# Side-chain swaps in a nanobody against thioredoxin

A tryptophan directly before the active-site cysteines is the landmark of this site on thioredoxin from Gammaproteobacteria. The binder is a 122-residue nanobody, numbered sequentially rather than by an antibody scheme. All structures and changes in binding are computed, and none is measured.

Target: MTHVTRSDIPVLVDFWAPWCGPCQTMAPAFVQAASMLEPRVRLAKVNTEDEQQLAAQFGIRSIPTLVLFKNGREVARQSGAMGASEIVRWALSRA

Starting nanobody: QVQLVESGGGLVQAGASLRLSCAASGSINSGASQGMGWYRQAPGKQRELVAAIISSDGSTNYADSVKGRFTISRDRAKNMVYLQMNSLKPEDTAVYYCNFKQLLGYEIEDSWGQGTQVTVSS

The tryptophan is target W19, and all three binding loops touch it: CDR1 through S33, CDR2 through I54, and CDR3 through K101, L103 and I108. In the framework, Y39 hydrogen-bonds to target E49 and Q52, and Q46 to target Q53.

Each design makes two swaps in the reference, the best nanobody so far. Swapped residues always belong to the nanobody.

## S33->E and I108->L

S33 packs against target W19 and C20 and hydrogen-bonds to the G21 backbone. I108 touches target W19, R61 and I63, pairing backbones with R61. Predicted affinity falls sharply, and no reliable pose emerges. Glutamate may be too long, or leucine wrongly branched.

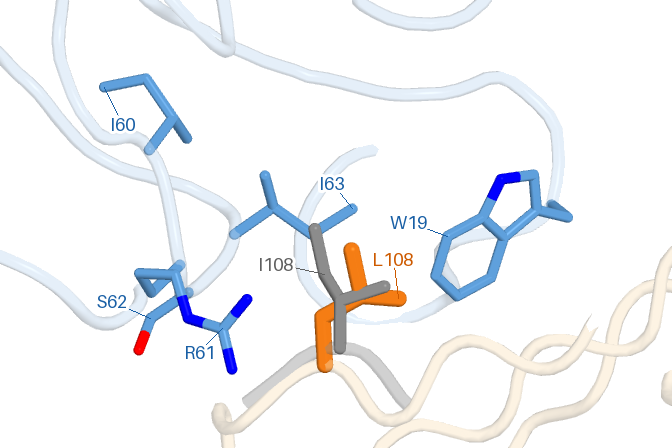
I108->L near target W19, R61 and I63, with the old side chain gray, the new one orange and the target blue. Throughout, dashed lines are the polar contacts of just the one model drawn; the discussion ignores those that don't recur across predictions.

## S33->H and L103->M

S33 sits by the active site, while L103 lies against target W19, C20, P22 and I63. Predicted affinity drops steeply. The binder's placement becomes uncertain, perhaps because a ring fits serine's space poorly or methionine is too flexible.

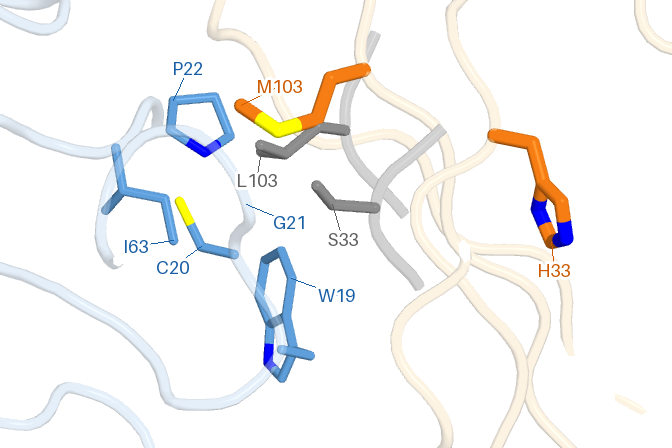
L103->M and S33->H beside target W19, C20, G21 and P22.

## G35->V and S59->G

G35 in CDR1 only grazes target W19, and S59 in CDR2 has no lasting target contact. Predicted affinity rises, and this design becomes the reference. V35 packs on W19 while G59 stays clear, so added nonpolar contact is the likelier cause. The gain comes although Y39 loses its hydrogen bond to target E49 and K101 its packing there.

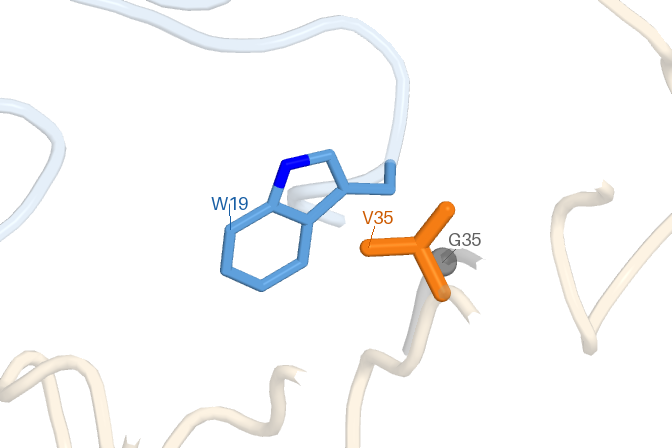
G35->V beside target W19.

## G31->S and S55->P

Neither G31 in CDR1 nor S55 in CDR2 touches the target consistently. Even so, predicted affinity falls a long way, leaving no dependable pose. Contacts do not explain this, though removing glycine or adding proline could reshape a loop.

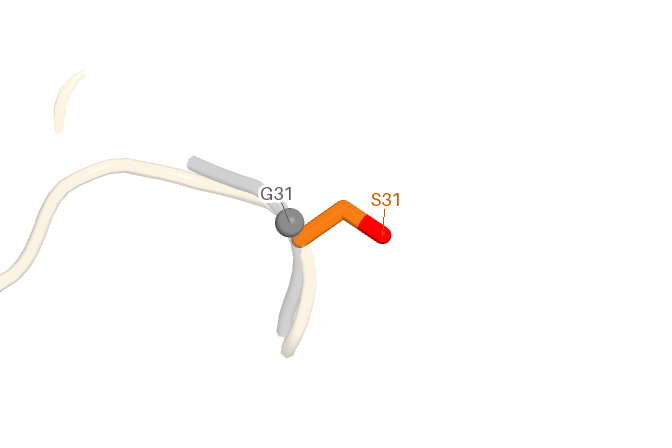
G31->S overlaid on the reference pose, with no target residue close enough to draw.

## S33->A and Y106->L

S33 bonds to the backbone of target G21. Y106 in CDR3 rests on target P22 and G80 and pairs backbones with I63. The result is a large fall in predicted affinity, without a credible complex. Losing the serine hydroxyl or the ring against proline could each be responsible.

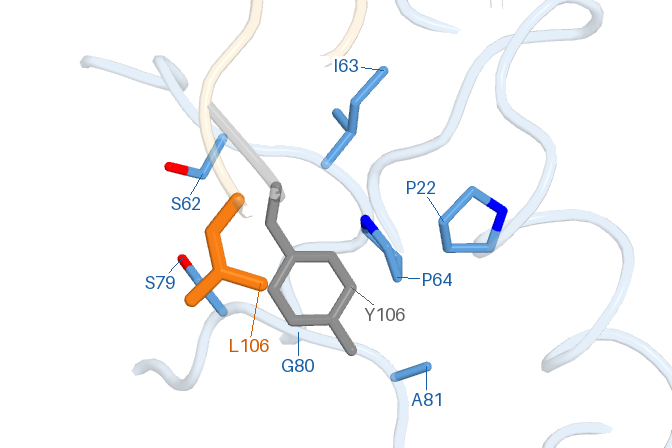
Y106->L overlaid on the reference pose near target P22, I63 and G80.

## E107->D and I108->N

E107 brushes target R61 and S62, next to I108 on its nonpolar patch. Predicted affinity falls heavily, and the pose is unresolved. Aspartate keeps the charge, so polar asparagine beside target W19 and I63 is the stronger suspect.

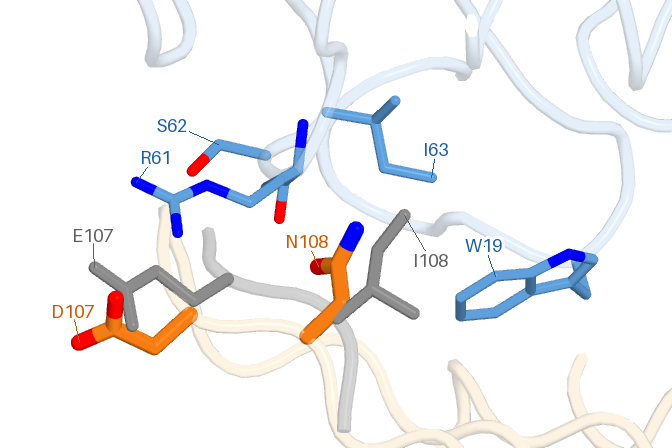
I108->N and E107->D overlaid on the reference pose near target W19, R61 and I63.

## K101->W and Y106->Q

K101 lies along target W19, and Y106 covers target P22. This pair lowers predicted affinity greatly and yields no trustworthy pose. Tryptophan may crowd the site, while glutamine offers proline no aromatic face.

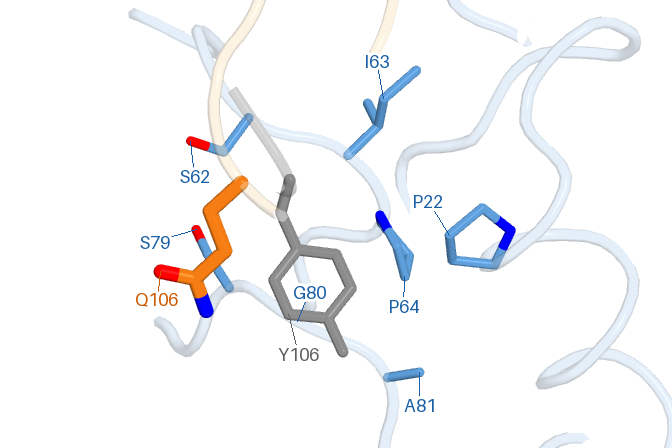
Y106->Q overlaid on the reference pose near target P22, I63 and G80.

## S33->V and V35->A

Both CDR1 residues pack on target W19, and S33 also bonds to target G21. Predicted affinity is far lower, with the binding mode in doubt. Valine lacks a hydroxyl, and alanine probably covers less of the tryptophan.

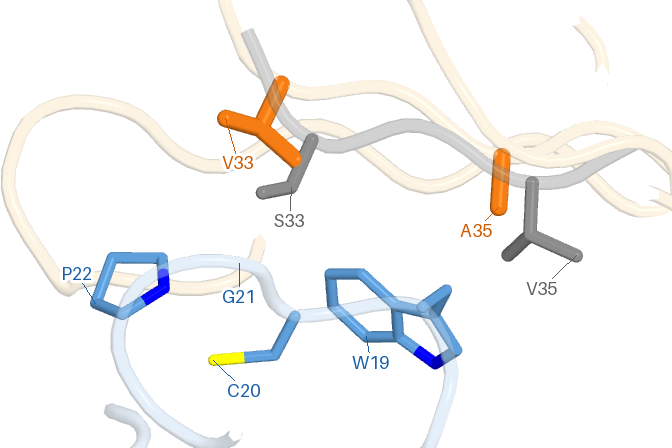
S33->V and V35->A beside target W19, C20 and G21.

## Q34->I and K101->I

Q34 in CDR1 makes marginal contact with target W19, whereas K101 packs against it. A steep fall in predicted affinity follows, and no convincing pose forms. Isoleucine at 101 removes a positive charge near target E49, which may matter.

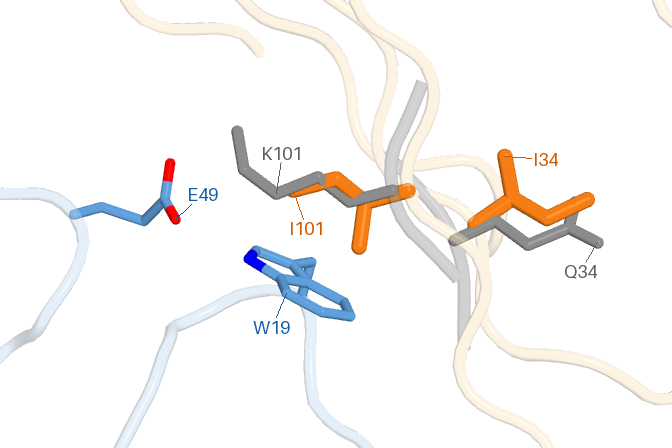
K101->I and Q34->I overlaid on the reference pose near target W19 and E49.

## I54->V and K101->H

I54 touches target P18 and W19, and K101 also meets W19. Predicted affinity drops markedly, with no secure placement. Both replacements are shorter, and histidine is mostly uncharged, so reach or charge may be lacking.

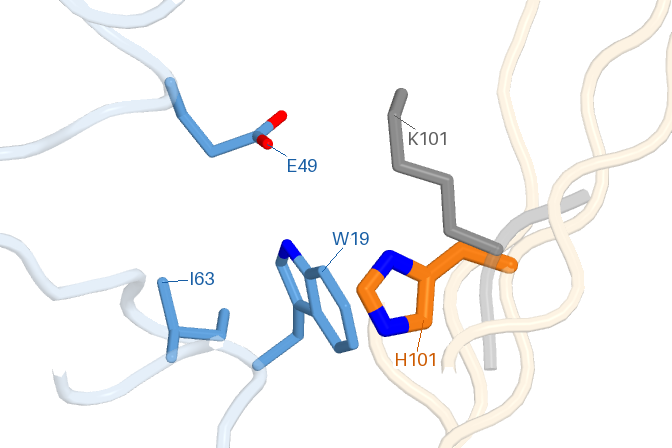
K101->H overlaid on the reference pose near target W19, E49 and I63.

## L103->Q and I108->Q

L103 and I108 both cover target W19 and I63. With two glutamines, predicted affinity falls sharply and the complex is poorly defined. Burying polar amides against this nonpolar surface is probably costly.

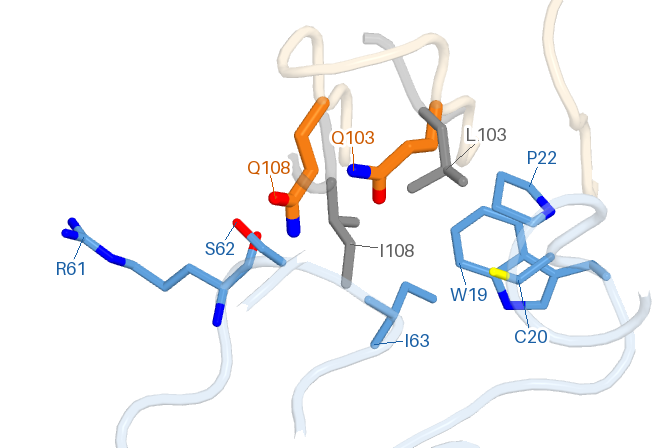
L103->Q and I108->Q overlaid on the reference pose near target W19, P22 and I63.

## E107->S and I108->K

E107 lightly touches target R61 and S62, while I108 packs on R61 and its nonpolar neighbors. Predicted affinity again falls far, without a reliable pose. The swaps remove a negative charge and add a positive one near arginine, plausibly causing repulsion.

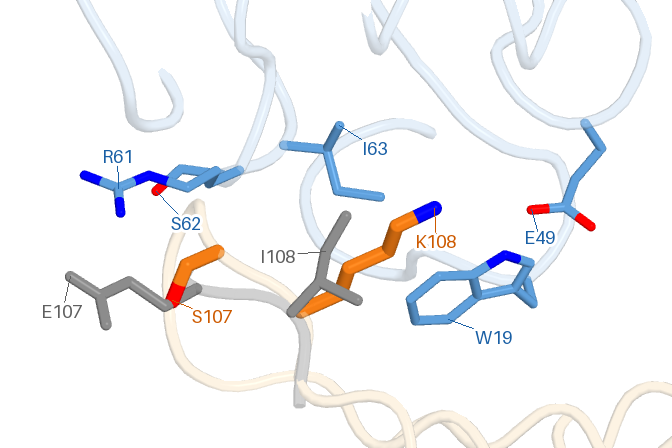
I108->K and E107->S overlaid on the reference pose near target R61, S62 and I63.

## I54->K and L103->I

I54 meets target P18 and W19, and L103 spans target W19, C20, P22 and I63. Predicted affinity falls substantially as the pose shifts. K54 hardly reaches W19, and I103 packs on W19 alone. S33 loses its W19 packing and G21 bond. Y39 trades target Q52 for E49, and the backbone of nanobody R47 bonds to Q52. These framework contacts apparently cannot replace coverage of the active site.

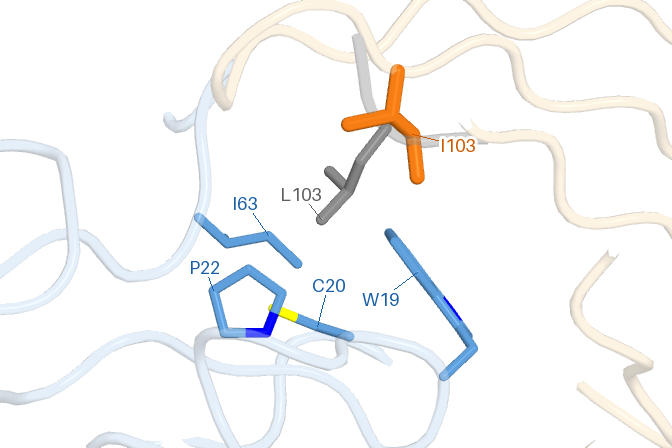
L103->I beside target W19, C20, P22 and I63.

## Q102->K and L103->I

Q102 skims target W19, next to the closely packed L103. The fall in predicted affinity is large, and the pose uncertain. Both designs containing I103 fare poorly, suggesting that branching nearer the backbone suits this spot less well.

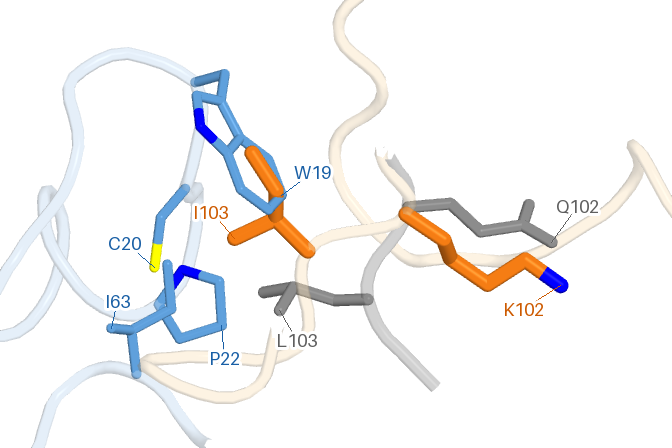
L103->I and Q102->K overlaid on the reference pose near target W19, P22 and I63.

## V35->L and L103->F

V35 and L103 both press on target W19. Enlarging them brings predicted affinity down sharply, with no dependable complex. Both stay hydrophobic, so size or shape is the likely problem.

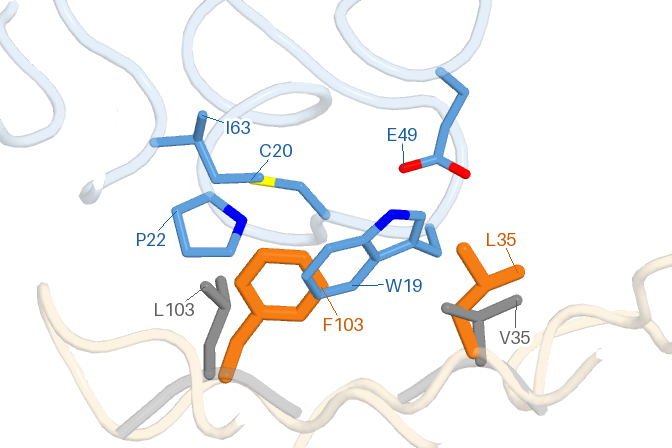
L103->F and V35->L overlaid on the reference pose near target W19, P22 and I63.

## D57->S and K101->R

D57 in CDR2 has no persistent target contact. K101 packs on target W19 but no longer makes its original salt bridge to target E49. Predicted affinity rises, and both swaps enter the reference. R101 keeps the packing and restores the bridge, while S57 stays off the target. Arginine's reach and broad charged group probably account for the gain, though neither swap is tested alone.

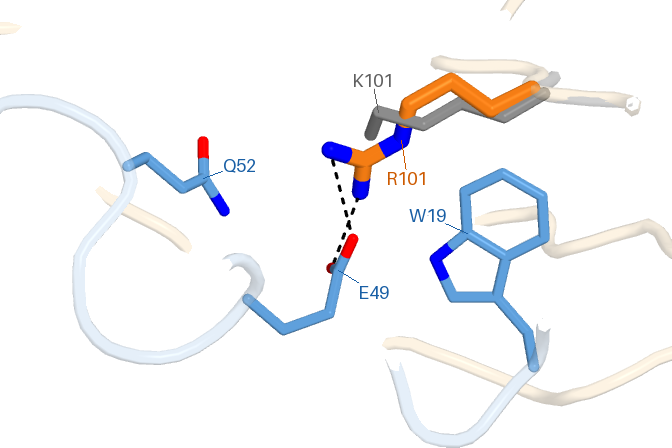
K101->R beside target W19, E49 and Q52.

## S33->T and E107->D

S33 nestles against target W19, C20 and G21, and E107 skirts target R61 and S62. Although both swaps are conservative, predicted affinity falls steeply and no reliable pose remains. Threonine keeps the hydroxyl, so its extra methyl may not fit. However, D107 also appears in an earlier poor design and could contribute.

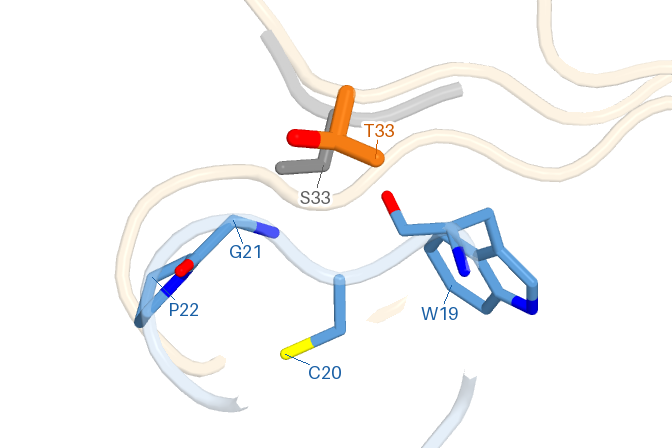
S33->T overlaid on the reference pose near target W19, C20 and G21.

## V35->I and I54->P

V35 contacts target W19, and I54 both P18 and W19. Predicted affinity is essentially unchanged, and the reference stands. I35 still packs on W19, whereas P54 only grazes it. Either the I54 contacts are dispensable or the larger I35 offsets their loss.

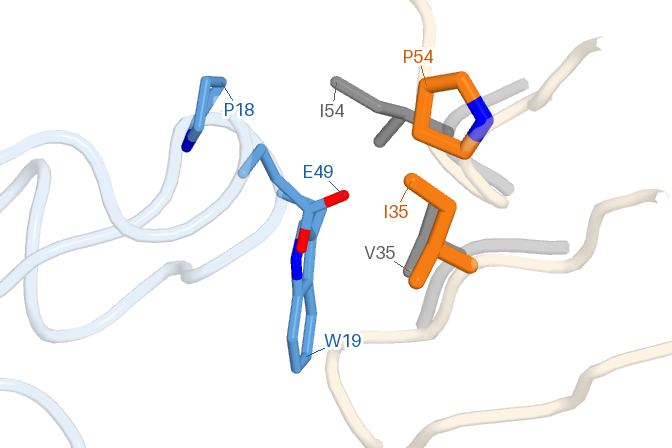
I54->P and V35->I beside target P18, W19 and E49.

## S33->H and L103->M

This pair recurs on the updated reference, where S33 and L103 still flank target W19 and C20. Predicted affinity falls sharply here too, but now with a defined pose. M103 retains leucine's contacts. H33 hydrogen-bonds to the W19 and G21 backbones but loses serine's packing, which points tentatively to histidine as the cause.

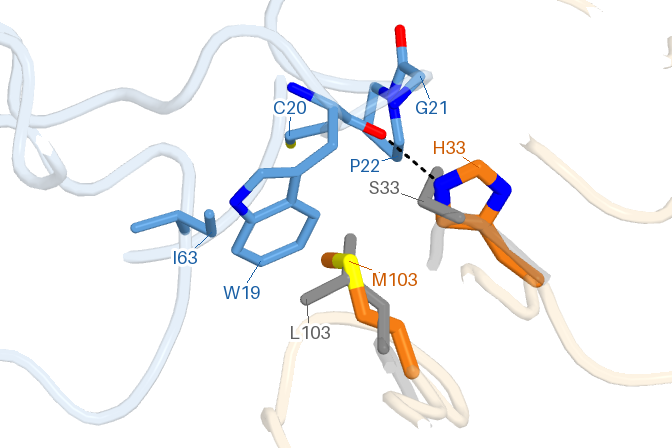
L103->M and S33->H beside target W19, C20, G21 and P22.

## The resulting nanobody

The best design carries G35->V, D57->S, S59->G and K101->R. Its interface is modelled with confidence, and its predicted affinity is far above that of the start.

Final nanobody: QVQLVESGGGLVQAGASLRLSCAASGSINSGASQVMGWYRQAPGKQRELVAAIISSSGGTNYADSVKGRFTISRDRAKNMVYLQMNSLKPEDTAVYYCNFRQLLGYEIEDSWGQGTQVTVSS

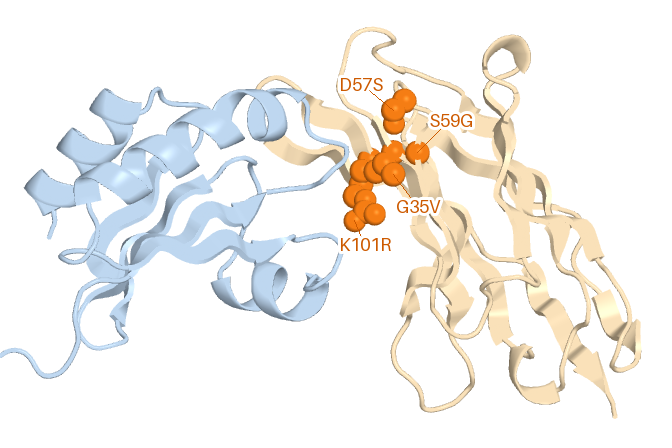
The final complex, with the target pale blue, the nanobody pale orange and the changed side chains as orange spheres.

## What the target wants

The predictions favor surrounding target W19 with closely fitted side chains. On the nanobody, that means valine or possibly isoleucine at 35, leucine at 103 and isoleucine at 108, with the last two also covering target I63. Arginine at 101 combines tryptophan packing with a salt bridge to target E49.

They also favor a small serine at 33 against the target G21 backbone, and tyrosine at 106 over target P22. The backbones of Y106 and I108 pair with target I63 and R61, and framework Y39 holds target Q52. Position 54 appears more tolerant.

Changes to avoid include replacing S33 or Y106, placing polar groups or different shapes at 103 and 108, removing the charge at 101, and altering loop residues G31 and S55 together. Because every swap has a partner, these preferences are inferred from pairs.